The target is the peptidase propeptide and YPEB domain protein from Hyphomicrobiales.

Target sequence: MATPENNNPSAPVKGENSFTEDQAKERFEKAGYSDVTELKLTADGIWEASAMKGTEKLSVQLDYQGSVTKKAM

Starting binder: SMSLEELIKKMKKNRKEFKKLHKEAKKAVKKDKEKYKQIKQQKDALVNQDADLLEAALKLAKDEKERKKAQKTAKQANKEQHKFLKFIQKNR

Folding the sequences together gives this model.
Amino acid sequence: MATPENNNPSAPVKGENSFTEDQAKERFEKAGYSDVTELKLTADGIWEASAMKGTEKLSVQLDYQGSVTKKAM
Amino acid sequence: SMSLEELIKKMKKNRKEFKKLHKEAKKAVKKDKEKYKQIKQQKDALVNQDADLLEAALKLAKDEKERKKAQKTAKQANKEQHKFLKFIQKNR
């Protein structure tokens, strides 16, 4: 996966999140994750979920800007 | 294939439309159930479109100045989007 050189680190941006739960699930799926479950919105405004990529189970995050990232490992 | 300036301009235009939808929702919420529902659907579409526009803008940004301009535009839009979400939750 390639990201533009001028993008900063992929830490999620805190802030009030305007995505609905359905929209958050759809965005995780568009980013290539399956079996998206346990969606919850944190106090920092980050959608978090458990998801699969291939056979690997991951924790994933969606910030209010629409950026999907893996939670730290 | 929009340029960075066109993407930012579209996000700013969407923010104006979002404010208009919020005003219309306030008028419709107790008077016109079908119009209120349509306005909420239009709001959801704009939230999704703005996220896609920001993603495209960040991919095109060549330096930190351009990236910060796009992110500032998105932050301003998010403030309006969240106000509307709060209004909807209050008037369930």

All structures and effects described here are computed predictions, not measurements, and real binding may differ.

## Mutant 1: K59F/D63K/N78D

The interaction made by K59F/D63K/N78D is predicted to lose much of the starting binder's strength. No reliable pose emerges. Of the three original residues, only N78, on helix 3, has steady contacts: it hydrogen-bonds to the target's S18 and E16 backbone and rests against its Y64. Aspartate cannot donate a hydrogen bond and would bring negative charge near target E16, making it the likeliest culprit.

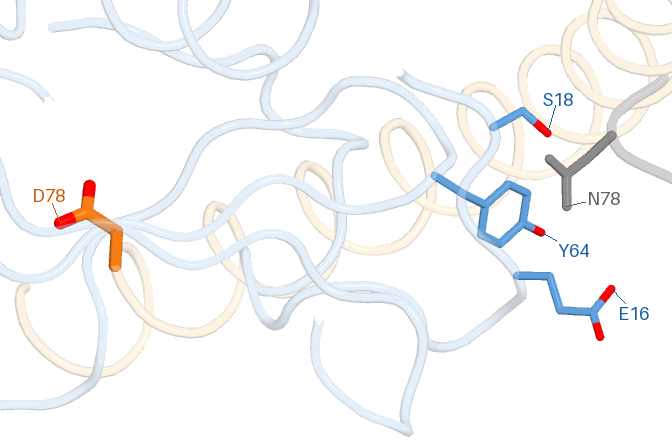
N78D laid onto the earlier pose, with the old side chain gray, the new one orange and target E16, S18 and Y64 blue. The close-ups each come from a single predicted structure, whose polar contacts are dashed; the description keeps to bonds found in a majority of the models.

## Mutant 2: N48D/E55Q

N48D/E55Q yields a binder expected to grip the target far more firmly. Both replacements lie on helix 2, and the pose shifts. D48 turns a hydrogen bond with target R27 into a salt bridge. Where E55 had no steady partner, Q55 packs against target G66 and bonds to the backbone of target Q65, as its amide donor allows. Either could account for the gain, and both enter the parent sequence, on which further mutants are built.

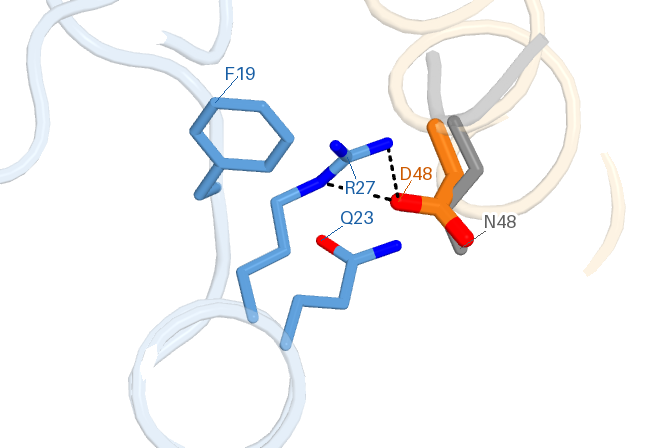
N48D with target F19, Q23 and R27.

## Mutant 3: D48E/L54N

Adding D48E/L54N should make binding much weaker. E48 keeps the salt bridge to target R27 and lies near the like-charged target E26. On the same helix, N54 trades leucine's packing against target Q65 for a bond to its backbone. Binder Q55 also gains a bond to target S67, but the new polar contacts may not repay the lost nonpolar cover.

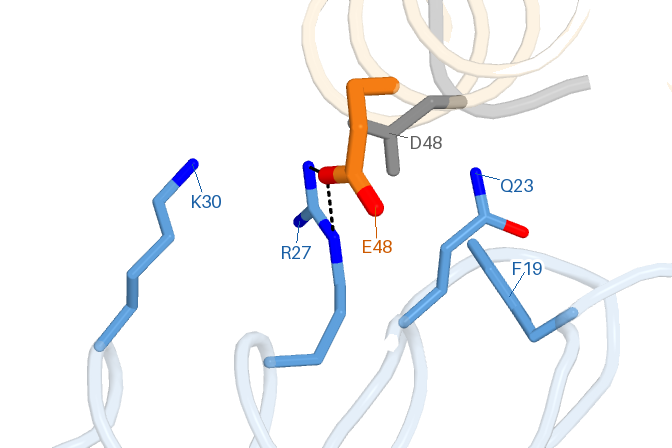
D48E with target F19, Q23, R27 and K30.

## Mutant 4: V47A/A51Q

V47A/A51Q merits a look because it severely impairs predicted binding. In the parent sequence, V47 and A51 sit a turn apart on helix 2 and cover target F19, with V47 also touching target S18. The mutant has no dependable pose. Shrinking one residue while making the other long and polar plausibly spoils the fit around the aromatic ring.

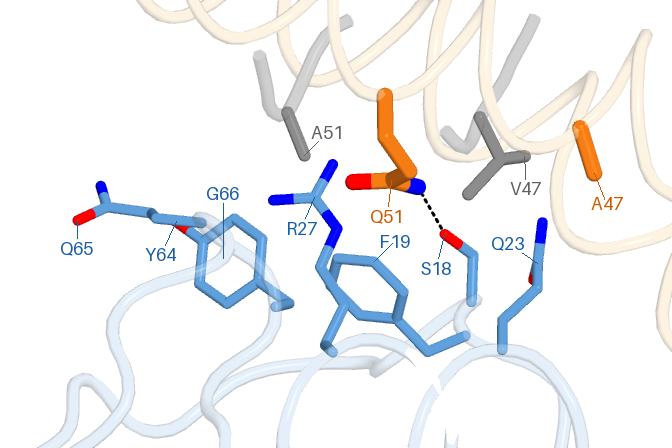
V47A/A51Q with target residues including S18, F19 and Q65.

## Mutant 5: D44F/R67I/Q71F

With D44F/R67I/Q71F, computed affinity falls sharply. Binder D44, on helix 2, had bonded to target Q23 through its main chain, while R67 and Q71 on helix 3 only grazed target N7 and Q65, respectively. Three hydrophobic side chains may suit these polar surroundings poorly, but without a trustworthy pose the cause stays open.

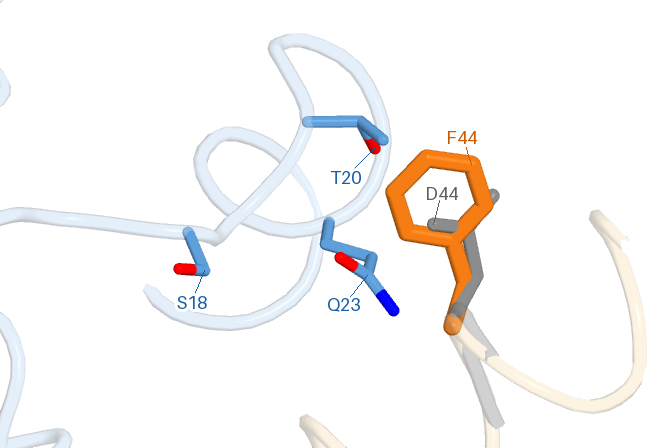
D44F with target S18, T20 and Q23.

## Mutant 6: V47T/A51H/L54Y

The V47T/A51H/L54Y interaction is modelled as far weaker than that of the parent sequence. Again the pose is uncertain. Threonine adds a hydroxyl where valine met target S18 and F19, while rings replace the methyl against target F19 and the leucine against target Q65. Crowding of this nonpolar stretch is a reasonable guess.

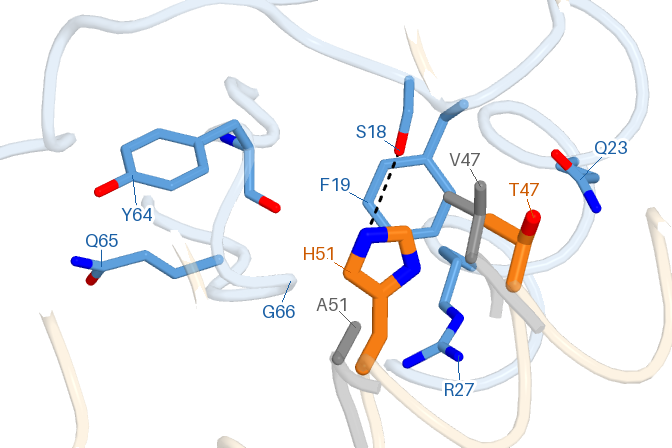
V47T/A51H with target residues including S18, F19 and Q65.

## Mutant 7: D50T/Q71E/A74H

D50T/Q71E/A74H gives a binder predicted to hold the target much more firmly. On helix 3, A74 scarcely reached target Y64, whereas H74 packs against both Y64 and Q65. Binder D44 gains packing on target Q23, and binder N78 and H82 regain the starting design's bonds to target S18. Position 50 has no steady contact before or after, and 71 still only brushes target Q65, so the histidine is the most plausible contributor. All three join the parent sequence.

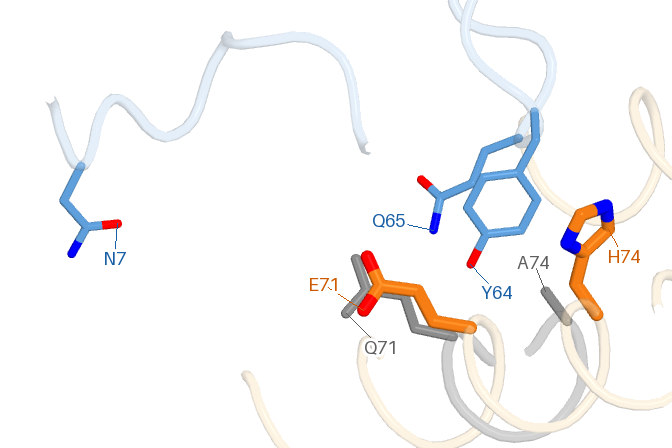
A74H/Q71E with target N7, Y64 and Q65.

## Mutant 8: D48N/E71Q/H74Y

Introducing D48N/E71Q/H74Y should leave binding about the same. N48 gives up the salt bridge to target R27 and a bond to target Q23, but also escapes the like charge of target E26. Y74 keeps the ring packing and adds a bond to the target Y64 backbone, while position 71 remains peripheral. The salt bridge appears dispensable in this setting. The parent sequence is retained.

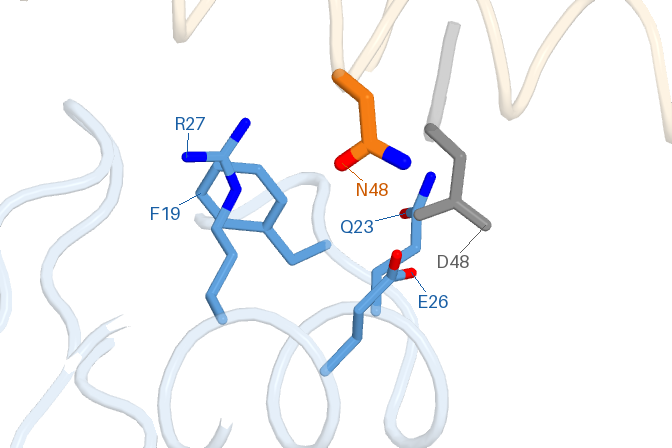
D48N with target F19, Q23, E26 and R27.

## Mutant 9: V47L/E71D

V47L/E71D is of interest because it impairs modelled binding. L47 still packs against target S18 and F19, and D71 gains a bond to target Q65. Around target S18, however, the bonds from binder N78 and the H82 main chain give way to ones from binder Q81 and the H82 side chain. That rearrangement may be the cost.

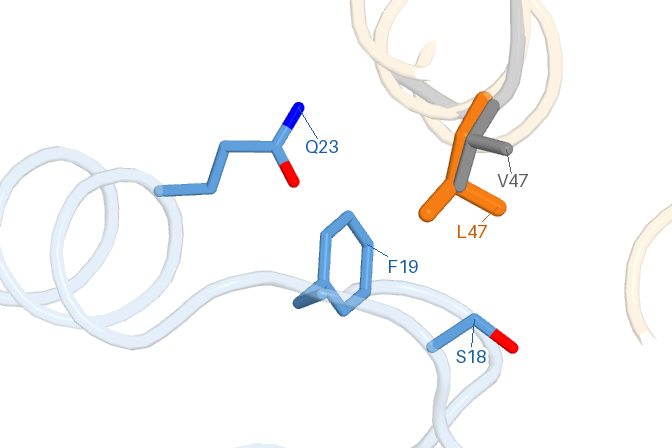
V47L with target S18, F19 and Q23, the old binder laid onto the new pose.

## Mutant 10: Q55S/H82K

For Q55S/H82K, predicted affinity drops steeply. Serine seems too short to reach target Q65 and G66, and both glutamine contacts vanish. On helix 3, K82 still lies against target E16 but loses the main-chain bond to target S18, and forms no salt bridge despite its charge. Either loss could be responsible.

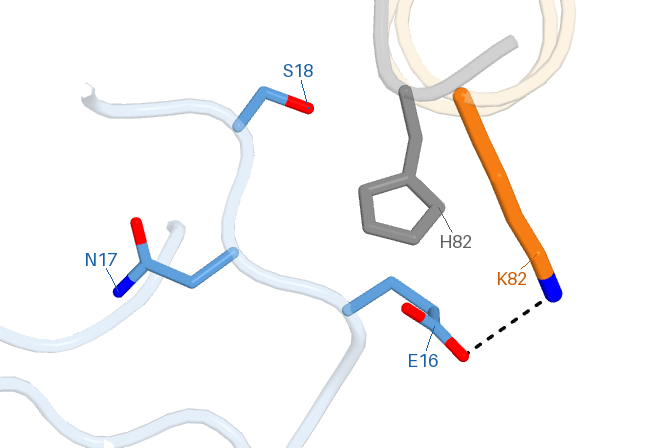
H82K with target E16, N17 and S18.

## Mutant 11: K30G/D44N

The K30G/D44N interaction is expected to keep roughly the strength of the parent sequence. Binder position 30, on helix 1, has no steady target contact either way. N44 reproduces aspartate's packing and main-chain bond with target Q23, suggesting that charge is unnecessary here. Neither replacement is carried forward.

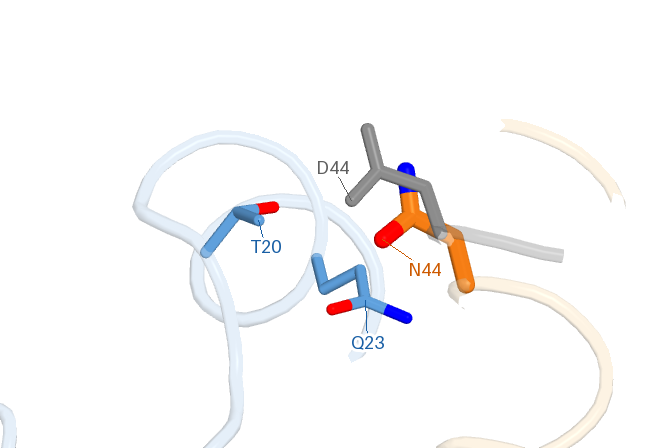
D44N with target T20 and Q23.

## Mutant 12: V47H/Q81A/H82Y

V47H/Q81A/H82Y produces a binder whose computed grip is about as firm as before. H47 still covers target S18 and F19, so this position can accept a larger, more polar residue. Y82 preserves histidine's contacts with target E16 and S18 and extends to target N17. Position 81 remains marginal, and binder N78 loses its packing on target Y64. The parent sequence stands.

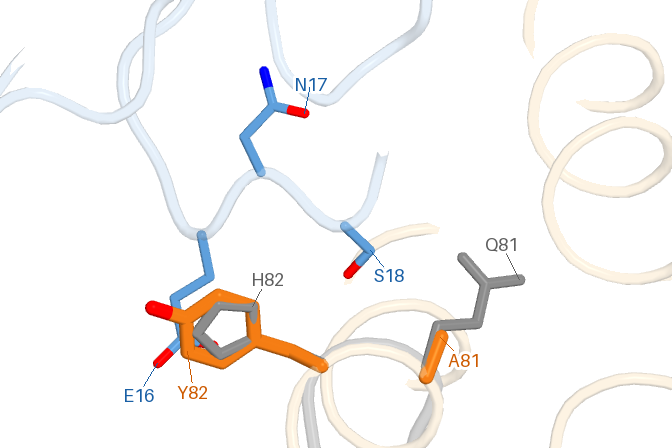
H82Y/Q81A with target E16, N17 and S18.

## Mutant 13: D44Q/H74S

Adding D44Q/H74S should weaken binding. Q44 gains packing on target T20 and another bond to target Q23, but S74 hardly reaches target Y64 and Q65. Binder N78 and H82 lose their bonds to target S18, and binder L85 its packing there. A ring at 74 may help seat helix 3, though the longer residue at 44 could also disturb it.

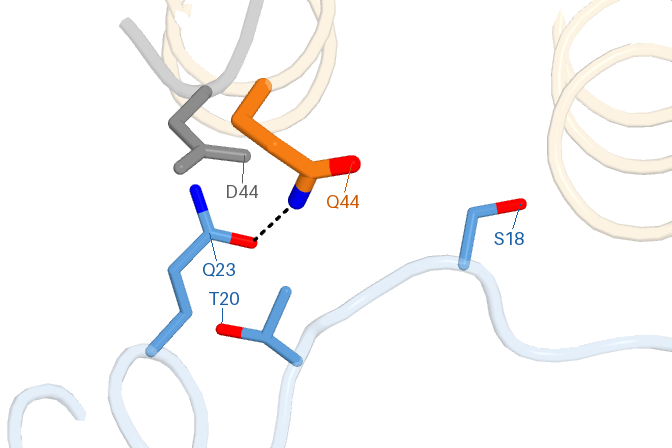
D44Q with target S18, T20 and Q23.

## Mutant 14: H74Y/N78W

H74Y/N78W deserves attention because it greatly impairs predicted binding. Y74 makes the same contacts as in mutant 8, which points toward the tryptophan. W78 keeps the bond to the target E16 backbone and packs against target E16 and Y64, but drops the bond to target S18. Binder H82 loses its S18 bond too, and binder D44 and D48 each lose a contact with target Q23, as if the bulk unsettled both helices.

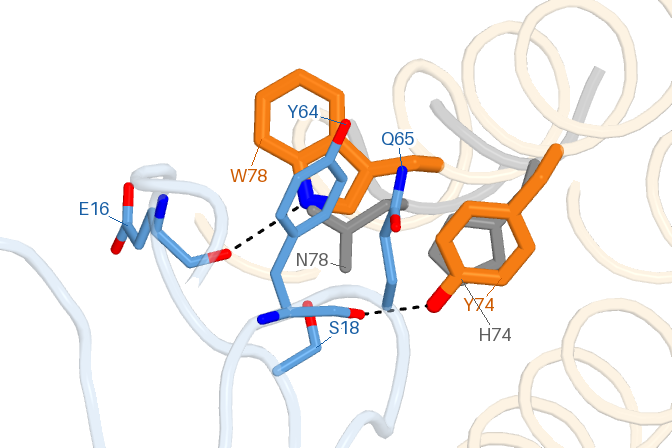
N78W/H74Y with target E16, S18, Y64 and Q65.

## Mutant 15: A51F/D52L

Under A51F/D52L, expected affinity is far lower. F51 leaves target F19 and lies against target R27, Q65 and G66, while L52 forfeits aspartate's salt bridge to R27. Binder V47 loses target S18, and binder D48 loses hydrogen bonds to target Q23 and R27. New bonds from helix 3 to target N17 and S18 apparently cannot make up for this disruption of helix 2.

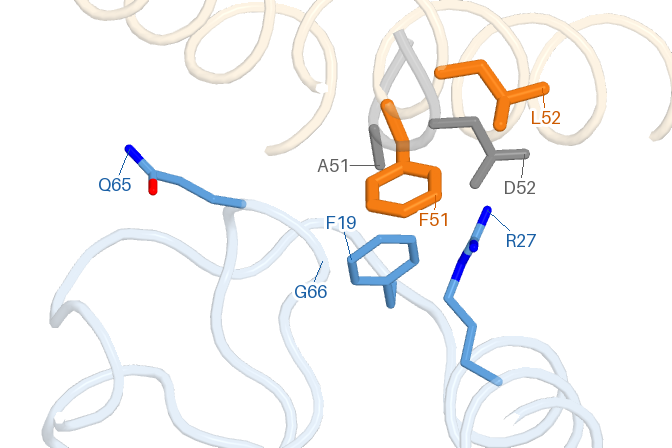
A51F/D52L with target F19, R27, Q65 and G66.

## Mutant 16: K9E/E71Q/H74Y

The K9E/E71Q/H74Y interaction is predicted to roughly match that of the parent sequence, which is kept. Binder position 9, on helix 1, has no steady contact, and 71 only skims target Q65. Y74 again adds its bond to the target Y64 backbone, while binder V47 loses touch with target S18. The similar result in mutant 8 suggests that the charge at 48 matters little.

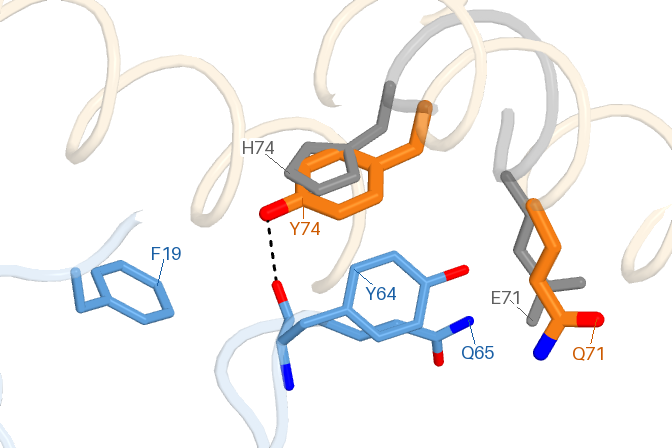
H74Y/E71Q with target F19, Y64 and Q65.

## Mutant 17: K43F/H74Y/E80A

K43F/H74Y/E80A yields a binder expected to grip less firmly. F43, on helix 2, loses lysine's faint contact with target T20, position 80 has no steady contact, and Y74 behaves as before. Binder Q81 gains packing on target S18, but binder N78 and H82 lose their bonds to it, and binder D44 its packing on target Q23. The replaced residues' own contacts do not explain these shifts.

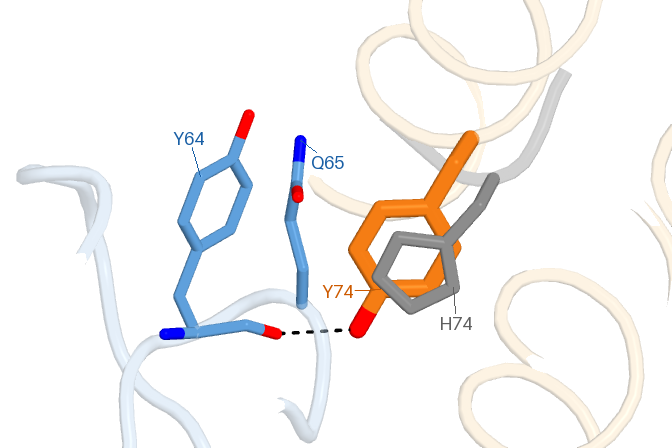
H74Y with target Y64 and Q65.

## What the target asks of a binder

The best design is mutant 7, which carries N48D/D50T/E55Q/Q71E/A74H. It has a confidently modelled interface and is predicted to bind far better than the starting binder.

Final binder: SMSLEELIKKMKKNRKEFKKLHKEAKKAVKKDKEKYKQIKQQKDALVDQTADLLQAALKLAKDEKERKKAEKTHKQANKEQHKFLKFIQKNR

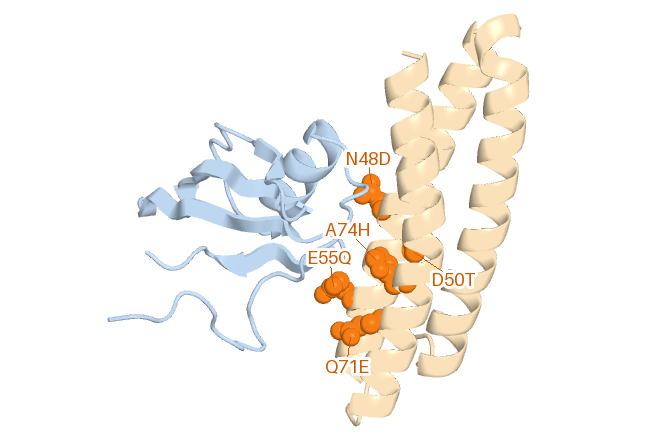
The final complex, with the target pale blue, the binder pale orange and side chains that differ from the start as orange spheres.

Every mutant combines replacements, so preferences at single positions are inferences. On binder helix 2, the predictions favor a small A51 against target F19, flanked by valine or histidine at 47. They favor L54 and Q55 against target Q65 and G66, and an acidic D52 facing target R27. Aspartate or asparagine serves at 44 and 48, beside target Q23.

On helix 3, they favor histidine or tyrosine at 74, against target Y64 and Q65, and at 82, against target E16. Between these, N78 offers a compact amide that bonds to both the target E16 backbone and target S18, while L85 adds packing on S18.

The predictions argue against enlarging 51, placing an acid or a bulky ring at 78, shortening 55 or 74, and giving up the leucine at 54 or the acid at 52. Extra hydrogen bonds elsewhere do not reliably help, particularly when binder N78 and H82 lose their hold on target S18.